The target was the flagellar basal body rod protein FlgC from Armatimonas sp.

Target sequence: MSITSLRISGSGLTAERARLDAISRNIANVETTRRADGQPGPYLRQSVPFEAITSENGQLGGVKVLETIEFSEKDKPLKEVFMPGHVHADRKTGILKLPNVDIIEEMVDMIAATRAYEANIGAANATKSMIAHAIELGRL

Starting minibinder sequence: MIPHEEAAKEFKELVMRFFKAGLGDKAAFEKFESDVKDLYERSGNRAYLIALDVMRSVYKQRVAQ

Predicted complex (target, then binder):
């Protein structure tokens, strides 16, 4: 058992946590027609891409969490509903633009991320137990 | 212990029920939390506890709005 194994498991936990946080923001904002940050238009779906960290011999050394991205309207179309009474609906057409967030897609992503996160916790705990046990064996 | 596919279907239904009731509704969240904890106990899969934490964050964000 090595410290490298613990660091790989730890990077996976950080990556999956960031992914789960983005999913929670997407779901919480599924009907947000105007962003609190002052940007025009509705909330845009967010994603957290990962990049594999590889050693000189090409073996996986963990993952690096990249900057959160927003899916532009060109990347993933906004939802459109006819709601002429809404303050943010287009005055001529009555069409309200809603975030490009799909609850079912987010749920699928959430399940995958929660299973990956739980697996990383299990791996990290096993590594910590083996290191603690090795220290005890070497105390003499 | 219920099969993983059955548990996943149940969780999906629980999330959609919570969404229809209102993601910021306290009573709906408390029911969801109870049902997911029961699902965890019947499935043996701790991933549902992690998913519950995610949906709790959703609830808190909606209440703050």
């Amino acid at each position: 058992m090595s410290i490298t194994s613990l660091r790989i498991s730890g990077s996976g936990l950080t990556a999956e946590r960031a992914r789960l946080d983005a999913i929670s923001r997407n779901i919480a904002n599924v009907e947000t027609t105007r962003r609190a940050d002052g940007q025009p238009g509705p909330y845009l779906r967010q994603s957290v891409p990962f990049e594999a960290i590889t050693s000189e011999n090409g073996q996986l050394g963990g993952v690096k969490v990249l900057e959160t991205i927003e899916f532009s309207e060109k990347d993933k179309p906004l939802k459109e509903v006819f709601m002429p009474g809404h303050v943010h609906a287009d005055r001529k057409t009555g069409i309200l633009k809603l975030p490009n967030v799909d609850i079912i897609e987010e749920m699928v992503d959430m399940i995958a991320a929660t299973r990956a996160y739980e697996a990383n916790i299990g791996a990290a705990n096993a590594t910590k137990s083996m290191i603690a046990h090795a220290i005890e064996l070497g105390r003499l | 212990m219920i099969p993983h596919e059955e548990a996943a279907k149940e969780f999906k239904e629980l999330v959609m029920r919570f969404f229809k009731a209102g993601l910021g509704d306290k009573a709906a969240f408390e029911k969801f939390e109870s049902d997911v904890k029961d699902l965890y106990e019947r499935s043996g899969n701790r991933a549902y506890l992690i998913a519950l934490d995610v949906m709790r964050s959703v609830y808190k964000q909606r209440v703050a709005q």

Every structure and binding outcome here came from computational prediction, and none was measured.

## Round 1: V58S

Within the binder, the V58S change decreased predicted affinity for the target. Val58, on the binder's third helix, had rested against the target's Ser24, Ile27 and Ala28, while the serine variant could not be placed reliably. A small polar side chain probably covered this largely nonpolar patch less well. The starting design remained the reference.

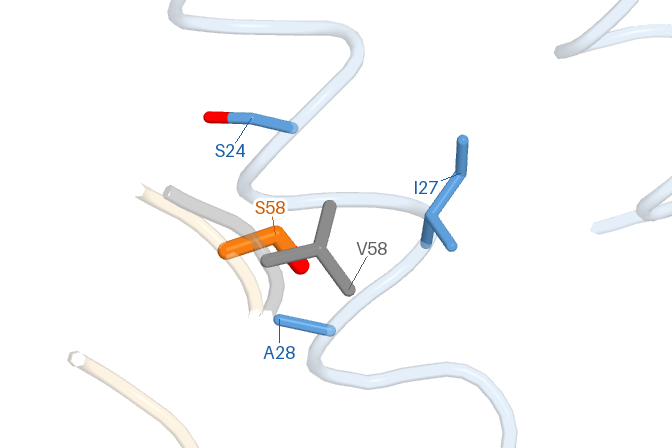
V58S overlaid on the earlier design's pose, with the old side chain gray, the new one orange, and the target's Ser24, Ile27 and Ala28 blue. Throughout, dashed lines are the polar contacts of just the one model drawn; some don't hold up in repeat predictions, and the text doesn't count them.

## Round 2: R46K

Where R46K was made, the binder's predicted affinity was roughly preserved. Arg46, in the third helix, had formed a salt bridge with the target's Glu118, which lysine only grazed despite keeping the positive charge. The bridge therefore seemed to contribute little. The change was not kept.

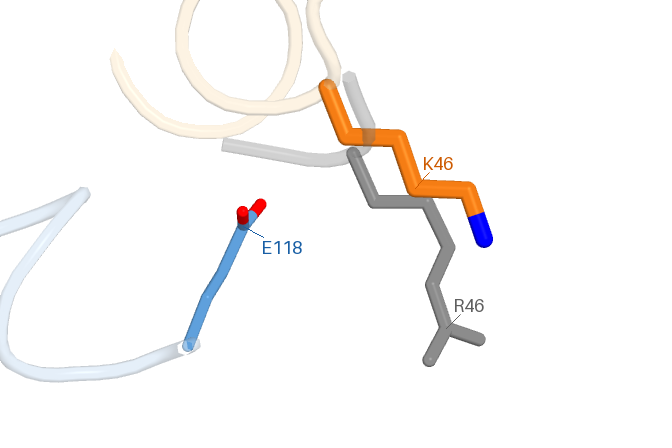
R46K beside the target's Glu118.

## Round 3: V15P

With V15P installed, the design was predicted to be an inferior binder. Val15, in the first helix, had packed against the target's Met107, and the proline variant had no dependable pose. Proline cannot donate a backbone hydrogen bond, so it may have disrupted the helix. Valine stayed.

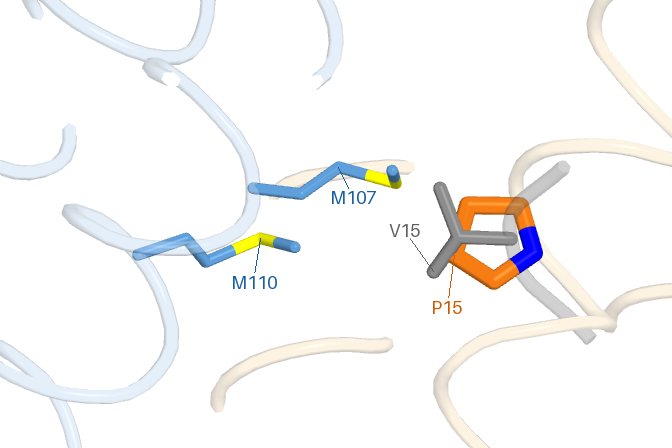
V15P with the target's Met107 and Met110.

## Round 4: A47S

For predicted binding to the target, A47S was beneficial. Ala47, in the third helix, had touched the target's Thr114 and Arg115. Serine kept Thr114, gave up Arg115, and hydrogen-bonded to Glu118 through both backbone and side chain. A small hydroxyl-bearing residue plausibly suited this polar stretch of the target. This design became the reference.

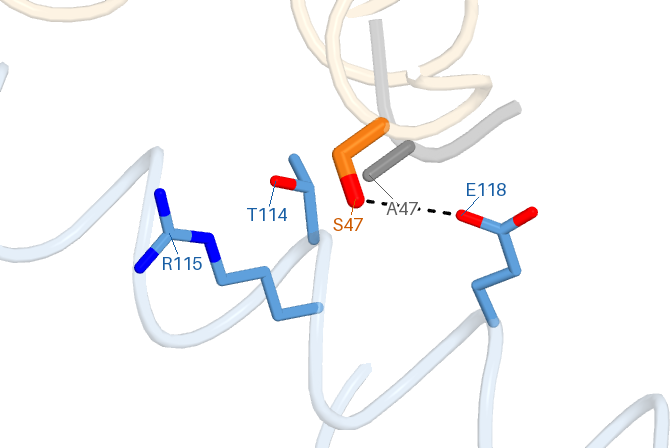
A47S with the target's Thr114, Arg115 and Glu118.

## Round 5: F19L

With the new reference as the baseline, F19L lowered predicted affinity. Phe19, in the first helix, had spanned the target's Val30, in a loop, and Ile103, on a helix. Leucine reached only Ile103, and the binder's Arg62 lost a salt bridge to the target's Glu31. The longer reach of the aromatic ring apparently helped hold that loop, and phenylalanine stayed.

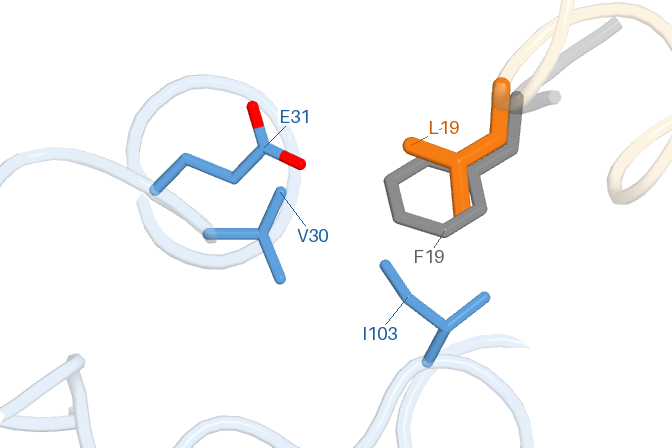
F19L with the target's Val30, Glu31 and Ile103.

## Round 6: L23W

The L23W change sharply decreased the binder's predicted affinity. Leu23, in a binder loop, had only brushed the target's Ile27, and the tryptophan variant yielded no trustworthy complex. So light a contact did not explain the loss, though the loop may have depended on leucine's particular shape. The change was discarded.

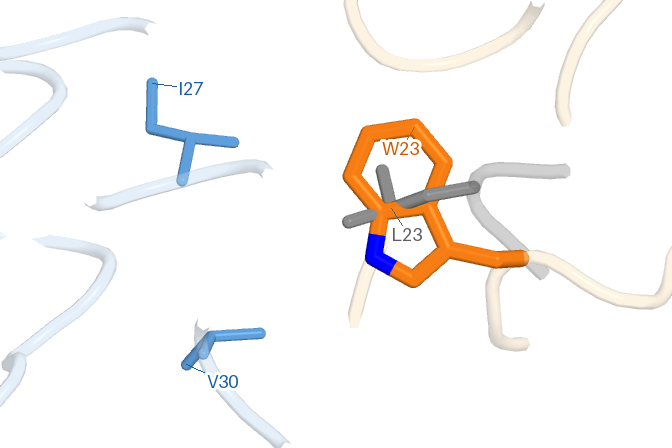
L23W near the target's Ile27 and Val30.

## Round 7: Q61F

Where Q61F was made, modelled affinity slipped. Gln61, late in the third helix, had hydrogen-bonded to the target's Ser24 and leaned on Ala28. Phenylalanine retained the Ala28 contact but had no polar group to offer Ser24, which likely accounted for the decline. Glutamine was retained.

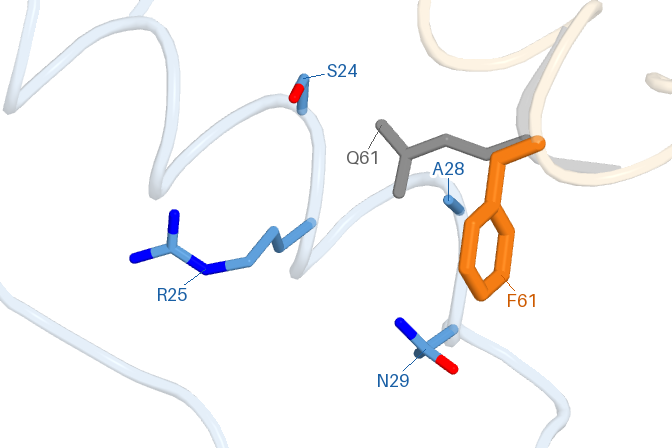
Q61F with the target's Ser24, Arg25, Ala28 and Asn29.

## Round 8: L23I

With L23I installed, the design was predicted to be a far inferior binder. Leucine's faint touch on the target's Ile27 gave way to an uncertain pose. Isoleucine matches leucine in size but branches closer to the backbone, so bulk alone could not explain both substitutions here. The binder's own loop geometry may have mattered, and Leu23 stayed.

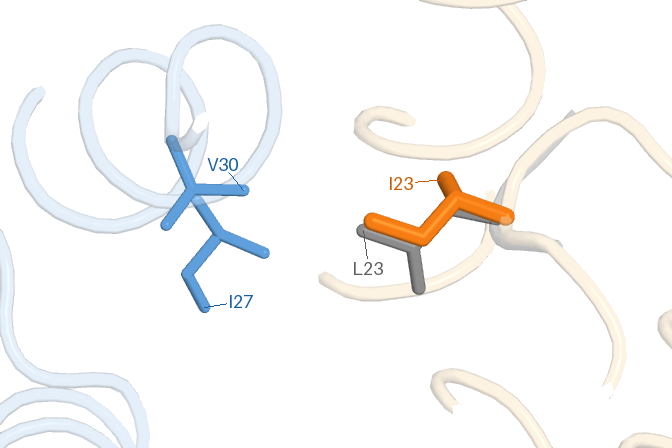
L23I near the target's Ile27 and Val30.

## Round 9: R62K

For predicted binding, R62K was essentially inconsequential. Arg62, near the end of the third helix, had packed against the target's Ala28 and paired with Glu31. Lysine kept the packing without the salt bridge, suggesting that this charge pair was dispensable. The reference was unchanged.

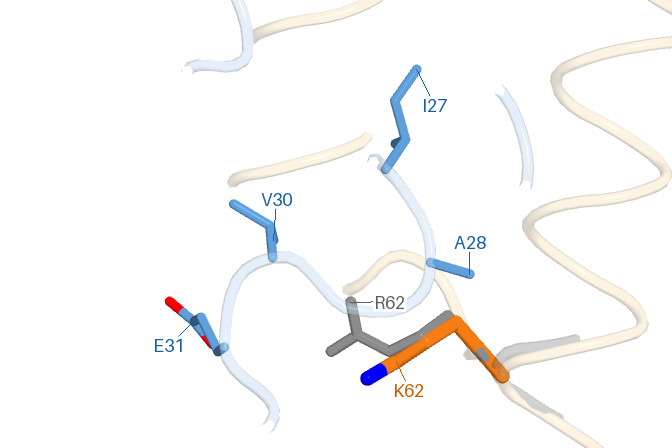
R62K with the target's Ile27, Ala28, Val30 and Glu31.

## Round 10: H4N

Relative to the reference, H4N greatly lowered computed affinity. His4, early in the first helix, had hydrogen-bonded to the target's Arg115, and the asparagine variant could not be positioned with confidence. Asparagine can also form hydrogen bonds, but perhaps lacked the reach or geometry of the histidine ring. His4 was kept.

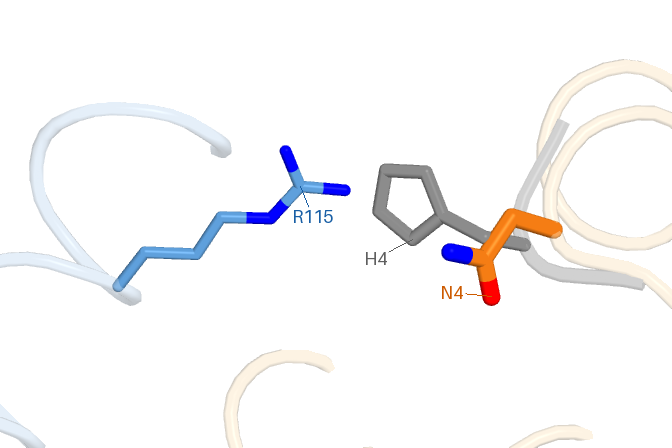
H4N overlaid on the earlier design's pose, beside the target's Arg115.

## Round 11: F11L

Within the binder, the F11L change increased predicted affinity. Phe11, in the first helix, had packed against the target's Met110 and Ile111. Leucine touched only Ile111, which the binder's Lys12 now reached as well. A smaller but still hydrophobic side chain may have let the helix settle more comfortably. This design, carrying A47S and F11L, became the reference.

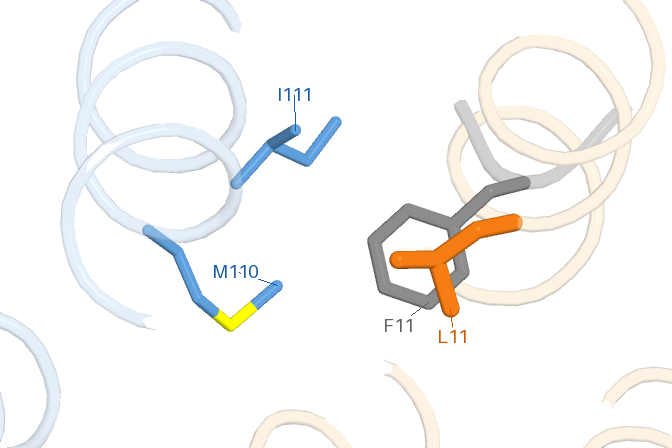
F11L with the target's Met110 and Ile111.

## Round 12: V58F

Where V58F was made, predicted affinity fell steeply. Valine had fitted against the target's Ser24, Ile27 and Ala28, whereas the phenylalanine variant had no credible pose. The ring was probably too large for the space between the two helices, so nonpolar character alone was not enough. The change was dropped.

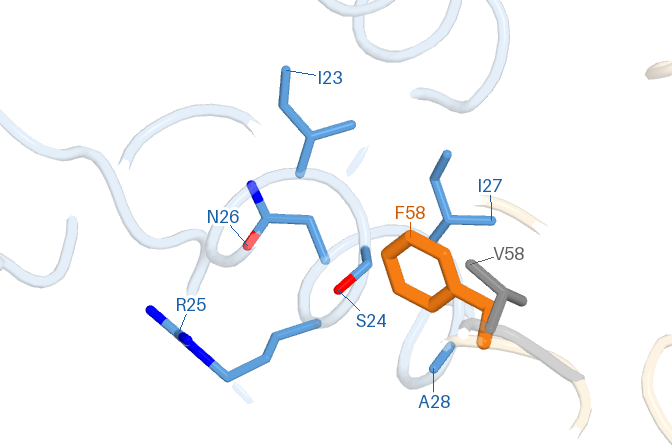
V58F overlaid on the earlier design's pose, against the target's Ile23 through Ala28.

## Round 13: V58A

With V58A installed, the design was expected to be a weaker binder. Alanine still touched the target's Ser24, Ile27 and Ala28, but the binder's Leu23 now packed against Ile27 and Ala28 while its Arg62 lost Ala28. Together with serine and phenylalanine, this suggested a site sized for valine, which smaller residues underfilled. Val58 stayed.

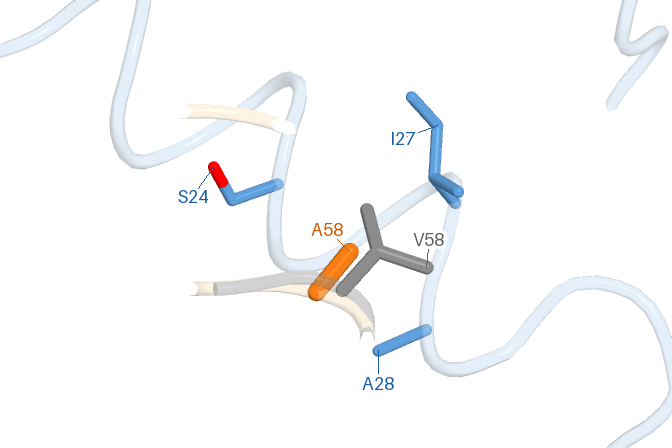
V58A at the target's Ser24, Ile27 and Ala28, with the old binder overlaid on the new pose.

## Round 14: L11K

For predicted binding, L11K was very harmful. Leu11 had rested on the target's Ile111, and no reliable pose emerged with lysine. Burying a charge against a hydrophobic surface is costly, so this position seemed to need a nonpolar residue. Leucine remained.

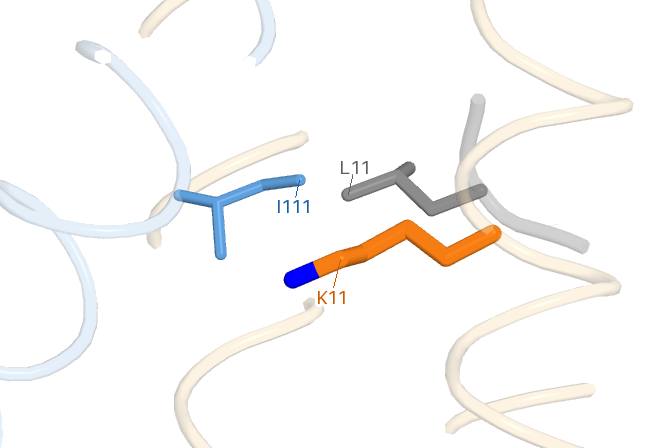
L11K beside the target's Ile111.

## Round 15: F19L

With the reference now carrying Leu11, a repeat of F19L lowered predicted affinity substantially. Leucine again held the target's Ile103 and lost Val30. This time the binder's Leu11 also came away from the target's Ile111, and its Ala51 from Met110. Shrinking both phenylalanines may have loosened the hydrophobic interface more widely, and Phe19 again stayed.

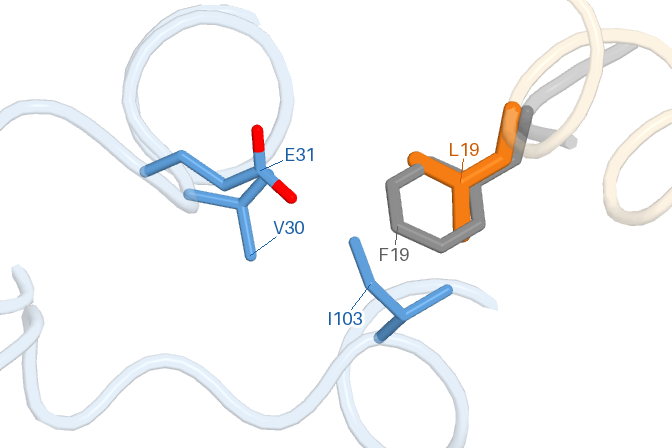
F19L with the target's Val30, Glu31 and Ile103.

## Round 16: I50K

The I50K change markedly decreased predicted affinity. Ile50, in the third helix, had packed against the target's Thr114, Tyr117 and Glu118. Lysine lost Glu118 despite its complementary charge, as a packing partner for the binder's Arg46 as well as for itself. Contacts also shifted along the binder's first helix: Leu11 gained Met107, Lys12 lost Ile111, and Met16 traded Met107 for Ile104. Compact nonpolar packing seemed more valuable here than charge, and isoleucine was kept.

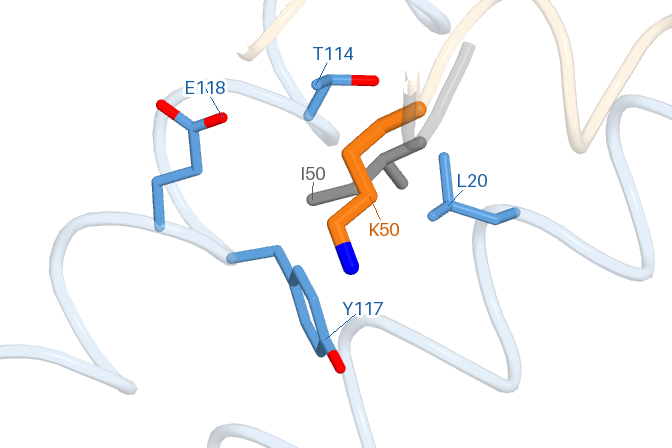
I50K with the target's Leu20, Thr114, Tyr117 and Glu118.

## Round 17: R46P

Where R46P was made, predicted affinity climbed. Arg46 had both packed against the target's Glu118 and formed a salt bridge with it. Proline kept only the packing, while the binder's Arg62 gained a hydrogen bond to the backbone of the target's Ala28. As with lysine, the bridge appeared expendable. Proline often suits the beginning of a helix and may have steadied this one, though the contacts did not establish that. The change was carried forward.

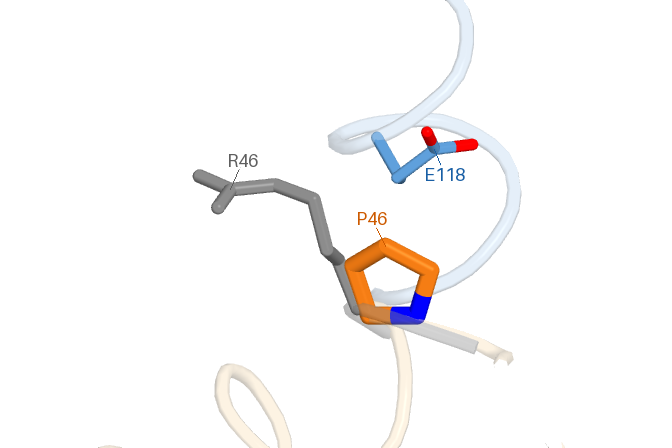
R46P beside the target's Glu118.

## The final design

The best design combined F11L, R46P and A47S, and was predicted to bind far better than the start, with a confidently modelled interface.

Final sequence: MIPHEEAAKELKELVMRFFKAGLGDKAAFEKFESDVKDLYERSGNPSYLIALDVMRSVYKQRVAQ

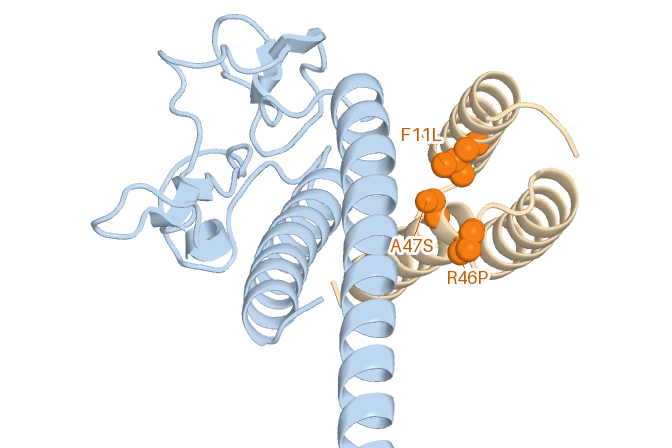
The final complex, with the target pale blue, the binder pale orange, and the side chains that differ from the start as orange spheres.

## What this target wants

The predictions favored a closely fitted, mostly hydrophobic face built from two binder helices. On the first, Leu11, Lys12, Val15 and Met16 covered the target's Ile103, Met107 and Ile111, while Phe19 reached across to Val30. Leucine was preferred at binder position 11, but the aromatic ring at 19. On the third helix, Ile50 lay against the target's Thr114, Tyr117 and Glu118. Ala51, Val54 and Met55 met its Met110, and medium-sized Val58 fitted its Ser24, Ile27 and Ala28.

Among the binder's polar residues, the predictions favored His4, Gln61 for its hydrogen bond to the target's Ser24, and Ser47, although the hydrogen bonds seen earlier for His4 and Ser47 were absent from the final model. Salt bridges from binder positions 46 and 62 appeared optional, and proline did best at 46. The binder's Asp53 paired with the target's Arg17 and its Gln65 hydrogen-bonded to Asn29, but neither was tested.

The changes to avoid, by these predictions, were lysine at the binder's packing positions 11 and 50, proline at 15, smaller or much bulkier residues at 58, and tryptophan or even isoleucine in place of the loop's Leu23.